Student: The target is a DUF1820 domain-containing protein: MTKRESPIYKVIFLNQGQVFEMYAKQIYQSDLWGFLEVEEFVFGERTTVVVDPSEEKLKAQFEGVVRSFVPMHSIVRIDEVERMGTPKISEAKGTGNVMPFPVPMPEK

The starting nanobody, numbered sequentially, is: QVQLQESGGGLVQPGGSLRLSCAASGTSSLKILAGWYRQAPGKERELVASIFSNGKPYYAESVEGRFTISRDNVKNTLYLQMNSLKPEDTAMYYCRDFSSGSWGQGTQVTVSS

Backbone model:
């Protein structure tokens, strides 16, 4: 048995002014035009008990979710990673002029 | 750092054809998901076509049957063959590599008689 049975994807996307950084084992293009389907979300407090309010909020928010339809235009970036990190949700704004993600799609 | 360079745009009459190219350099690979977007004057940028790592293409309904997206994995280049062009296809066309999140600078396509 080599290594890993399946890849883990880190998917970063914007939703209503918030940046979501999530990990999932399955992604594919949806038959719904313009959407990516993301399945098998993973939440990684496995090795230690990490009480991160952002991760706990995400875990609760995605409890029972089988798949999510993520608009491709809201996707900032997708990485294939060797292991998951900590899922996060944060505000997309900074101190005025901070550009968190210029857009998941270029503006205009 | 990833750099994407589009080319192949131009002025063409209705019914004509153009082939757009997007050469990826730097650390970009166009591996997982890549696509073409367009932005017409006064409108928001919209997805036109995408291609997944398994080579399966997807198209906006407005271009299906007329446009063909393809990828050359050896040259790390994304293509968009545009046939039966209409005035409504006039826009700046942008390449996007989702694995790096990068965009190209765009190439103008103008369809006018």
């Amino acid at each position: 048995m080599t290594k890993r049975e399946s890849p883990i994807y880190k998917v970063i996307f914007l939703n209503q002014g918030q940046v979501f950084e999530m990990y999932a084992k399955q992604i594919y293009q949806s038959d719904l035009w313009g959407f990516l389907e993301v399945e098998e979300f993973v939440f990684g407090e496995r090795t230690t008990v990490v009480v991160d309010p952002s991760e706990e909020k995400l875990k609760a928010q995605f409890e029972g979710v089988v798949r999510s339809f993520v608009p491709m235009h809201s996707i900032v970036r997708i990485d294939e990673v060797e292991r998951m990190g900590t899922p996060k949700i944060s505000e997309a704004k900074g101190t005025g002029n901070v550009m968190p993600f210029p857009v998941p799609m270029p503006e205009k | 750092q990833v750099q994407l360079q589009e080319s192949g745009g131009g002025l063409v009459q209705p019914g004509g054809s153009l082939r757009l190219s997007c050469a990826a350099s730097g650390t970009s690979s166009l591996k997982i998901l890549a696509g073409w977007y367009r932005q017409a004057p006064g409108k928001e940028r919209e997805l036109v076509a995408s291609i997944f790592s398994n080579g399966k293409p997807y198209y906006a309904e407005s271009v299906e049957g007329r446009f063909t997206i393809s990828r050359d994995n050896v040259k790390n280049t994304l293509y968009l063959q545009m046939n039966s062009l209409k005035p409504e296809d006039t826009a700046m066309y942008y390449c996007r590599d989702f694995s790096s999140g990068s965009w190209g600078q765009g190439t103008q396509v103008t369809v006018s008689s």

Tutor: Every structure and binding effect we discuss is predicted, not measured.

Student: Is predicted binding worse or better with L33F and Y58F?

Tutor: Worse. In the starting binder, Leu33 rests against target Met72, and Tyr58 against target Gln29 and Trp33. The mutant has no reliable pose, so extra bulk at 33 and the lost hydroxyl at 58 are both only suspects. The start remains the incumbent.

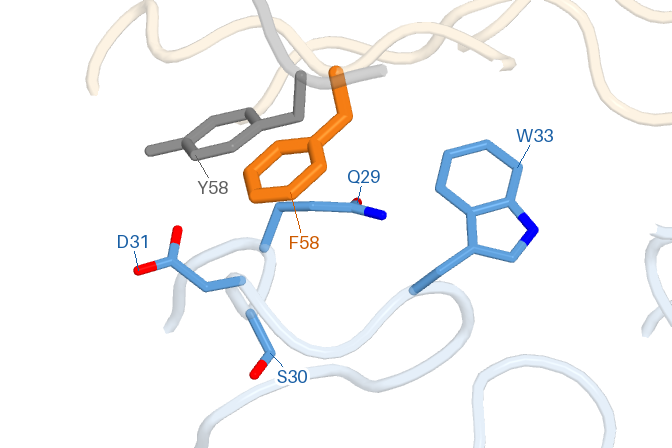
Y58F beside target Gln29, Asp31 and Trp33, with the old side chain gray, the new one orange and target residues blue. Here and below, any dashes link polar atoms that lie close in one sampled model; some don't hold up in repeat predictions, and the text doesn't count them.

Student: Could I order R96V with S100W and expect to keep binding?

Tutor: No, predicted binding drops. Binder Arg96 hydrogen-bonds to the target backbone at Ile75 and Val76, which valine's side chain cannot do, while Ser100 only grazes target Arg77. Losing those bonds may matter, but the mutant's placement is uncertain and the tryptophan could contribute.

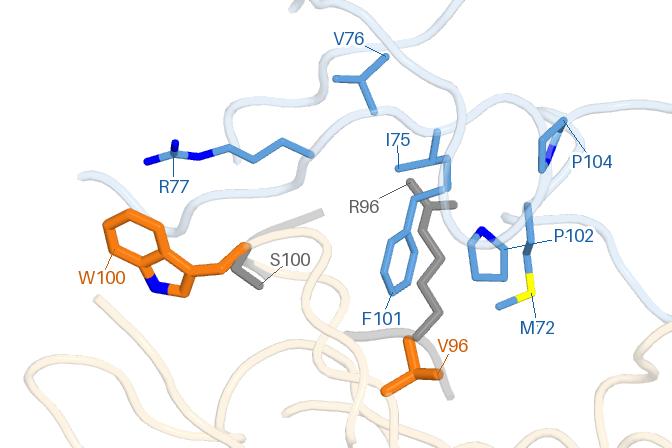
R96V and S100W near target Ile75, Val76 and Arg77.

Student: What is the predicted effect of S99W on binding?

Tutor: Negative. Binder Ser99 brushes the target strand at Arg77, Ile78 and Asp79. Tryptophan yields no trustworthy pose; I infer that its large ring fits poorly beside that strand.

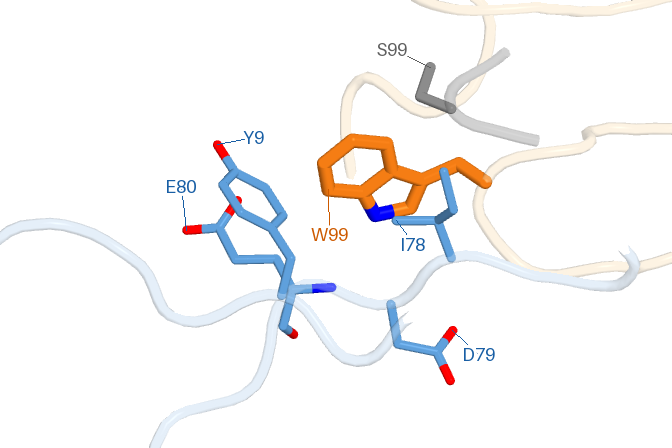
S99W near target Ile78, Asp79 and Glu80.

Student: Tell me whether I32W with F98M affects binding.

Tutor: It seems to: predicted binding weakens. Binder Ile32 lies against target Tyr9 and Ile78. Binder Phe98 covers target Met72 and Ile75 and bonds backbone to backbone with Ile78. The replacements are still hydrophobic, so shape may be the trouble, though no dependable pose shows how.

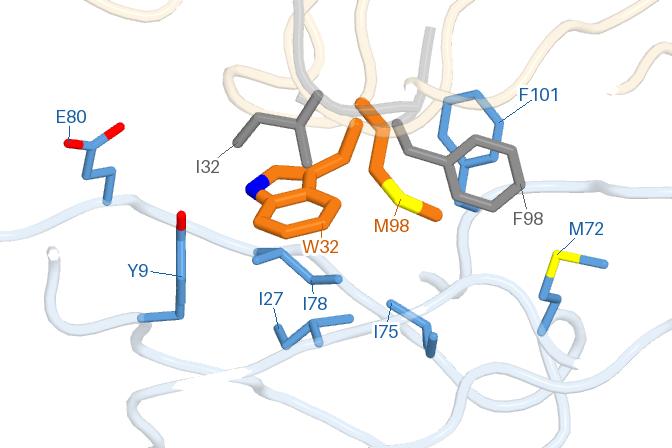
F98M and I32W among target Tyr9, Met72, Ile75 and Ile78.

Student: Does R96K with S100D make modelled binding better or worse?

Tutor: Worse, with no settled pose. Lysine keeps the charge at binder position 96 but lacks arginine's branched hydrogen-bond donors, which reach the backbone of target Ile75 and Val76. That could explain it, although aspartate replacing Ser100 near target Arg77 confounds the comparison.

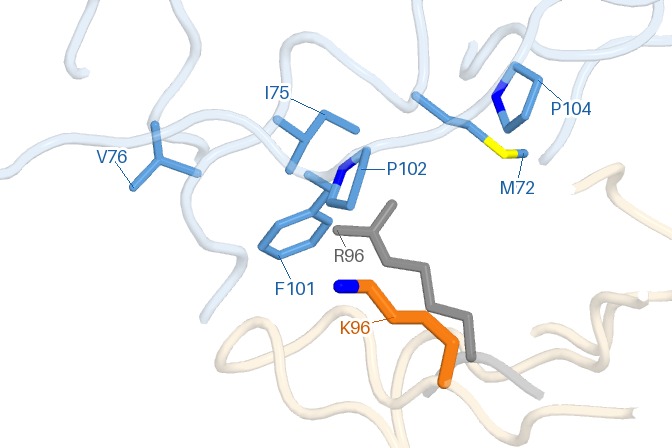
R96K near target Ile75, Val76 and Phe101.

Student: Is A34G safe to order, as far as binding goes?

Tutor: No, binding is predicted to fall. Binder Ala34 has no steady target contact and the mutant cannot be placed reliably, so contacts don't explain this. Glycine might loosen the fold beside binder Ile32 and Leu33.

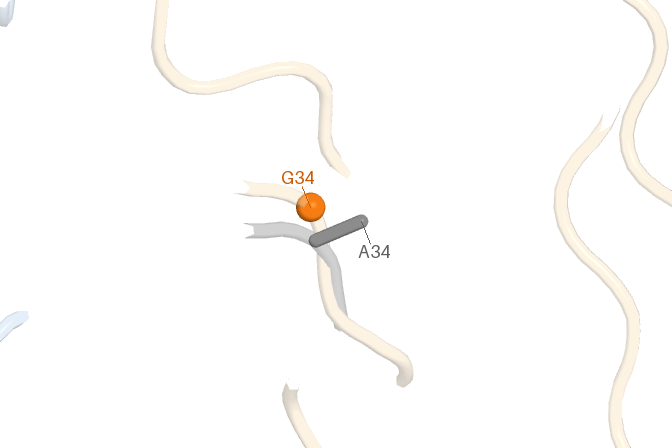
A34G, with no target residue close enough to draw.

Student: What's the forecast for binding with Y58R?

Tutor: Positive. Binder Arg58 keeps tyrosine's packing against target Gln29 and Trp33 and adds a salt bridge to Asp31. Binder Lys56 also gains a backbone hydrogen bond with target Gln29. A long, positive side chain apparently suits this acidic loop better than tyrosine does. This mutant becomes the incumbent.

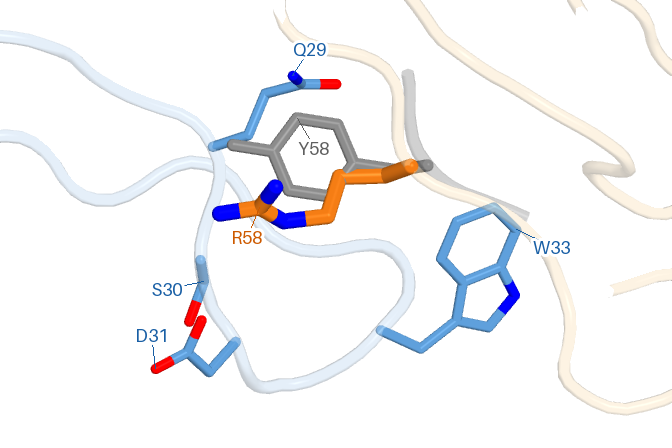
Y58R beside target Gln29, Asp31 and Trp33.

Student: Do K56R and R58Y together affect binding?

Tutor: They seem to: predicted binding weakens greatly, and no convincing pose remains. Restoring tyrosine removes the binder's salt bridge to target Asp31. Arginine at 56 may also disturb the backbone bond that Lys56 makes with target Gln29.

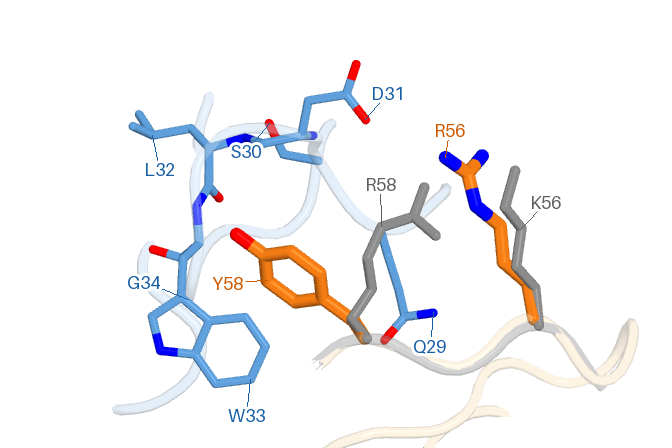
R58Y and K56R, laid onto the earlier design's pose, near target Gln29, Asp31 and Trp33.

Student: Should binding be worse or better with L30N and I51N?

Tutor: Worse, by prediction, and the pose is unresolved. Binder Leu30 has no lasting target contact and Ile51 only skims target Gln29, so the interface explains little. Swapping these hydrophobic residues for polar ones may unsettle the binder's loops.

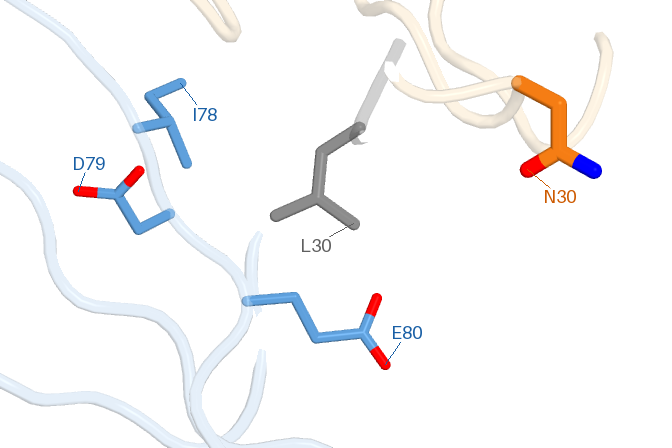
L30N, laid onto the earlier design's pose, near target Ile78, Asp79 and Glu80.

Student: Can I order S50K with R58V without worrying about binding?

Tutor: No, a large drop is predicted. Binder Ser50 hydrogen-bonds to target Gln29, and lysine may be too long for that spot. Valine cannot reproduce Arg58's bridge to target Asp31. With no credible pose, I can't apportion the loss.

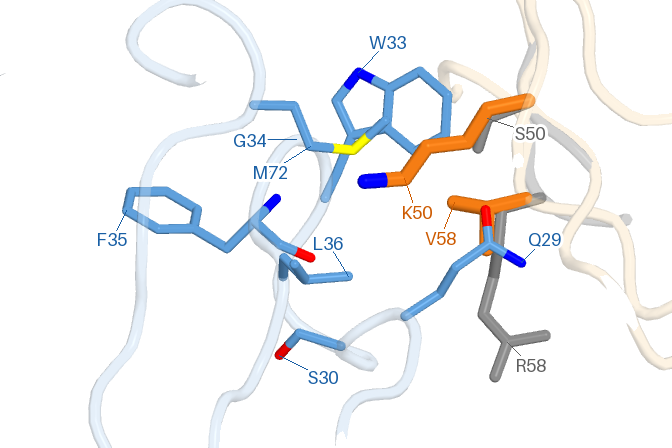
S50K and R58V, laid onto the earlier design's pose, near target Gln29, Trp33 and Met72.

Student: How should R58Y with S99N affect binding?

Tutor: Negatively, in the model. Binder Tyr58 still touches target Gln29 but gives up Trp33 and the Asp31 bridge. Binder Leu33, Phe52 and Lys56 also lose their Gln29 contacts. Asn99 grazes the same target strand as serine did, so the reversal at 58 is the likelier cause.

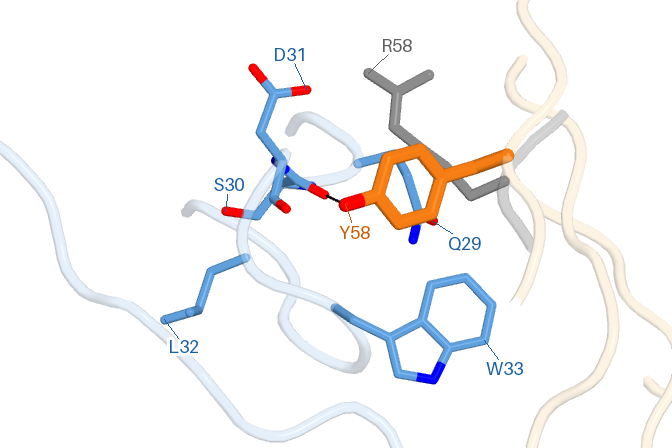
R58Y beside target Gln29, Asp31 and Trp33.

Student: Tell me whether S50D with Y59L changes binding.

Tutor: It doesn't appear to; the prediction is about the same. Binder Asp50, short and polar like serine, keeps the hydrogen bond to target Gln29, and Leu59 brushes target Trp33 as tyrosine did. Binder Arg58 gains a bond to the target's Phe35 backbone and Phe98 packs against Ile78, while Leu33 leaves Gln29. The incumbent stays.

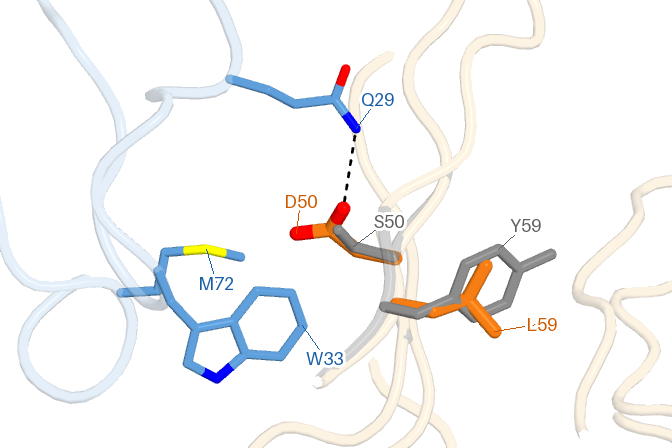
S50D and Y59L near target Gln29, Trp33 and Met72, with the old binder laid onto the new pose.

Student: Is predicted binding better or worse with L33I and F52L?

Tutor: Worse. Binder Ile33 keeps target Met72 but loses Gln29. Leu52 meets target Ile27, Tyr28 and Gln29 as phenylalanine did, perhaps less snugly without the flat ring. Binder Arg58 and Arg96 gain bonds to the target backbone at Asp31 and Pro100, respectively, so the contacts explain the decline only partly.

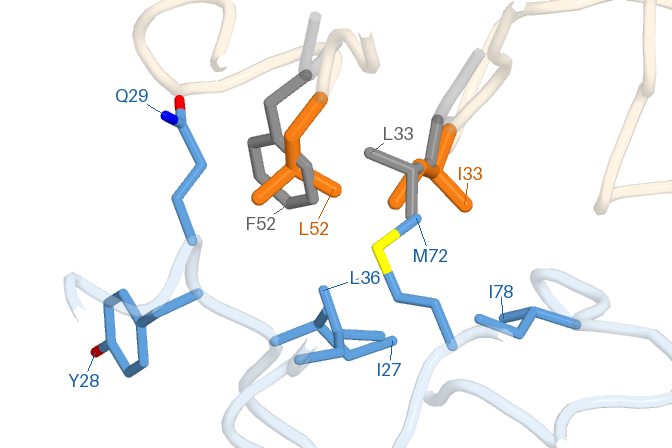
L33I and F52L among target Ile27, Tyr28, Gln29 and Met72.

Student: Could I order S53K with F98Y and keep binding?

Tutor: Yes, binding is predicted to improve. Binder Ser53 had no steady partner, whereas lysine reaches target Tyr9 with a hydrogen bond and Glu80 with a salt bridge. Binder Tyr98 retains phenylalanine's contacts, packs against target Ile78 and bonds to the Met72 backbone, presumably through its hydroxyl. Binder Arg58 also bonds to the target's Asp31 backbone. Either replacement could be responsible, and both enter the incumbent.

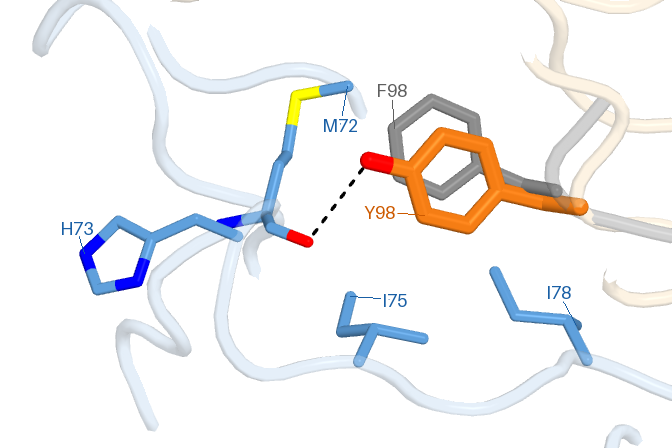
F98Y among target Met72, His73, Ile75 and Ile78.

Student: What's the predicted effect of L30F with P57T?

Tutor: Positive. Binder Phe30, like leucine, makes no persistent target contact. Thr57 edges up to target Gln29, which proline did not, and neighbouring Lys56 gains a salt bridge to target Asp31. Removing proline frees a backbone NH and may let the loop settle, though that replacement isn't isolated. The pair carries forward.

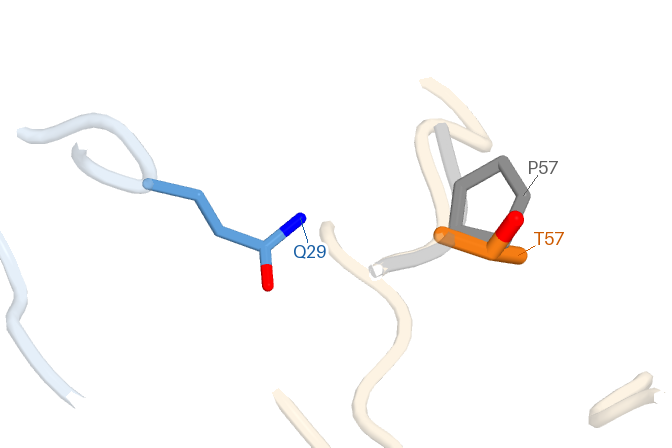
P57T beside target Gln29.

Student: Tell me whether R58G with G101Y affects binding.

Tutor: It seems to: predicted binding improves. Binder Gly58 only grazes target Gln29 and Trp33, surrendering arginine's packing and its backbone bonds to Ser30 and Asp31. But binder Tyr101 lies against target Val76 and Arg77, which glycine scarcely reached. Binder Ile32, Leu33 and Ser50 gain packing with target Glu80, Ile78 and Trp33, respectively. Perhaps Lys56's bridge to Asp31 makes arginine dispensable, but I can't say whether glycine helps or is merely compensated. This is the new incumbent.

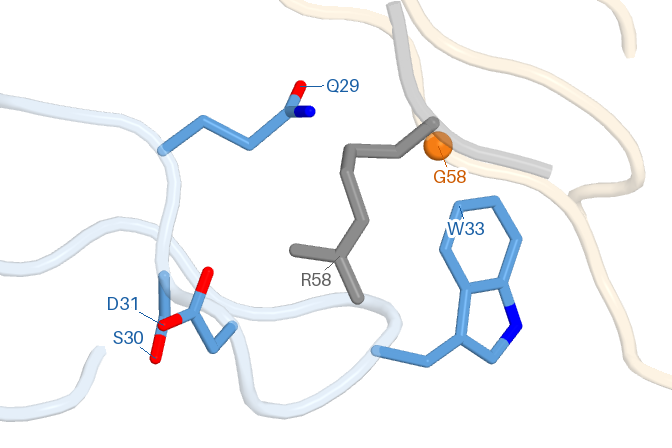
R58G beside target Gln29, Ser30, Asp31 and Trp33.

Student: Is modelled binding worse or better with Y59Q?

Tutor: Neither; it is about the same. Binder Gln59 brushes target Trp33 just as tyrosine did, suggesting this side chain contributes little. Binder Thr57 loses its backbone bond with target Gln29, at no evident cost. The incumbent keeps Tyr59.

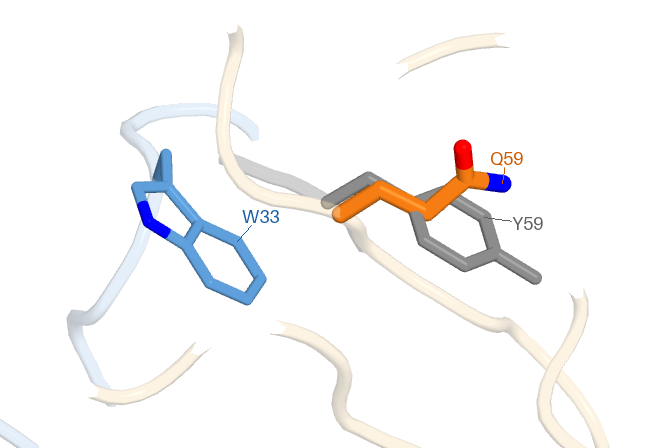
Y59Q beside target Trp33.

Student: Which design comes out best overall?

Tutor: The one carrying L30F, S53K, P57T, Y58G, F98Y and G101Y. It has a confident modelled interface and is predicted to bind far better than the start: QVQLQESGGGLVQPGGSLRLSCAASGTSSFKILAGWYRQAPGKERELVASIFKNGKTGYAESVEGRFTISRDNVKNTLYLQMNSLKPEDTAMYYCRDYSSYSWGQGTQVTVSS

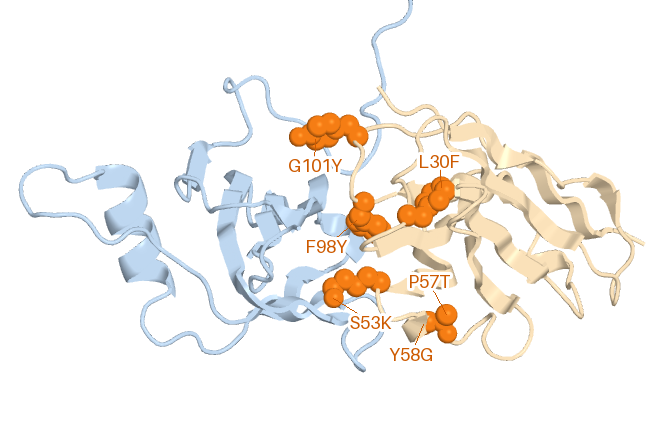
The final complex, with the target pale blue, the binder pale orange and side chains that differ from the start as orange spheres.

Student: So what does this target want from a binder?

Tutor: Along the target's Met72 to Glu80 stretch, the predictions favor hydrophobic packing combined with backbone hydrogen bonds. The binder supplies Ile32 and Leu33, Arg96 reaching the backbone, a compact residue at 99, and tyrosines at 98 and 101. Nearby, Lys53 offers a long polar reach to target Tyr9.

Around target Ile27 to Trp33, they favor aromatic Phe52, a short polar residue at binder 50, and backbone bonds to Gln29 from binder 56 and 57. A positive partner for target Asp31 also looks useful, first Arg58 and finally Lys56. The binder's framework adds Leu47 and Ala60 against target Trp33, and Arg45 and Trp103 against target Phe101. Binder position 59 appears tolerant.

The clearest things to avoid are tryptophan at binder 99, glycine at 34, and tyrosine at 58 in place of arginine. Replacing Arg96, enlarging 32 or 33, putting lysine at 50, shrinking 52 or making 30 and 51 polar is also disfavored, though that evidence comes only from paired replacements.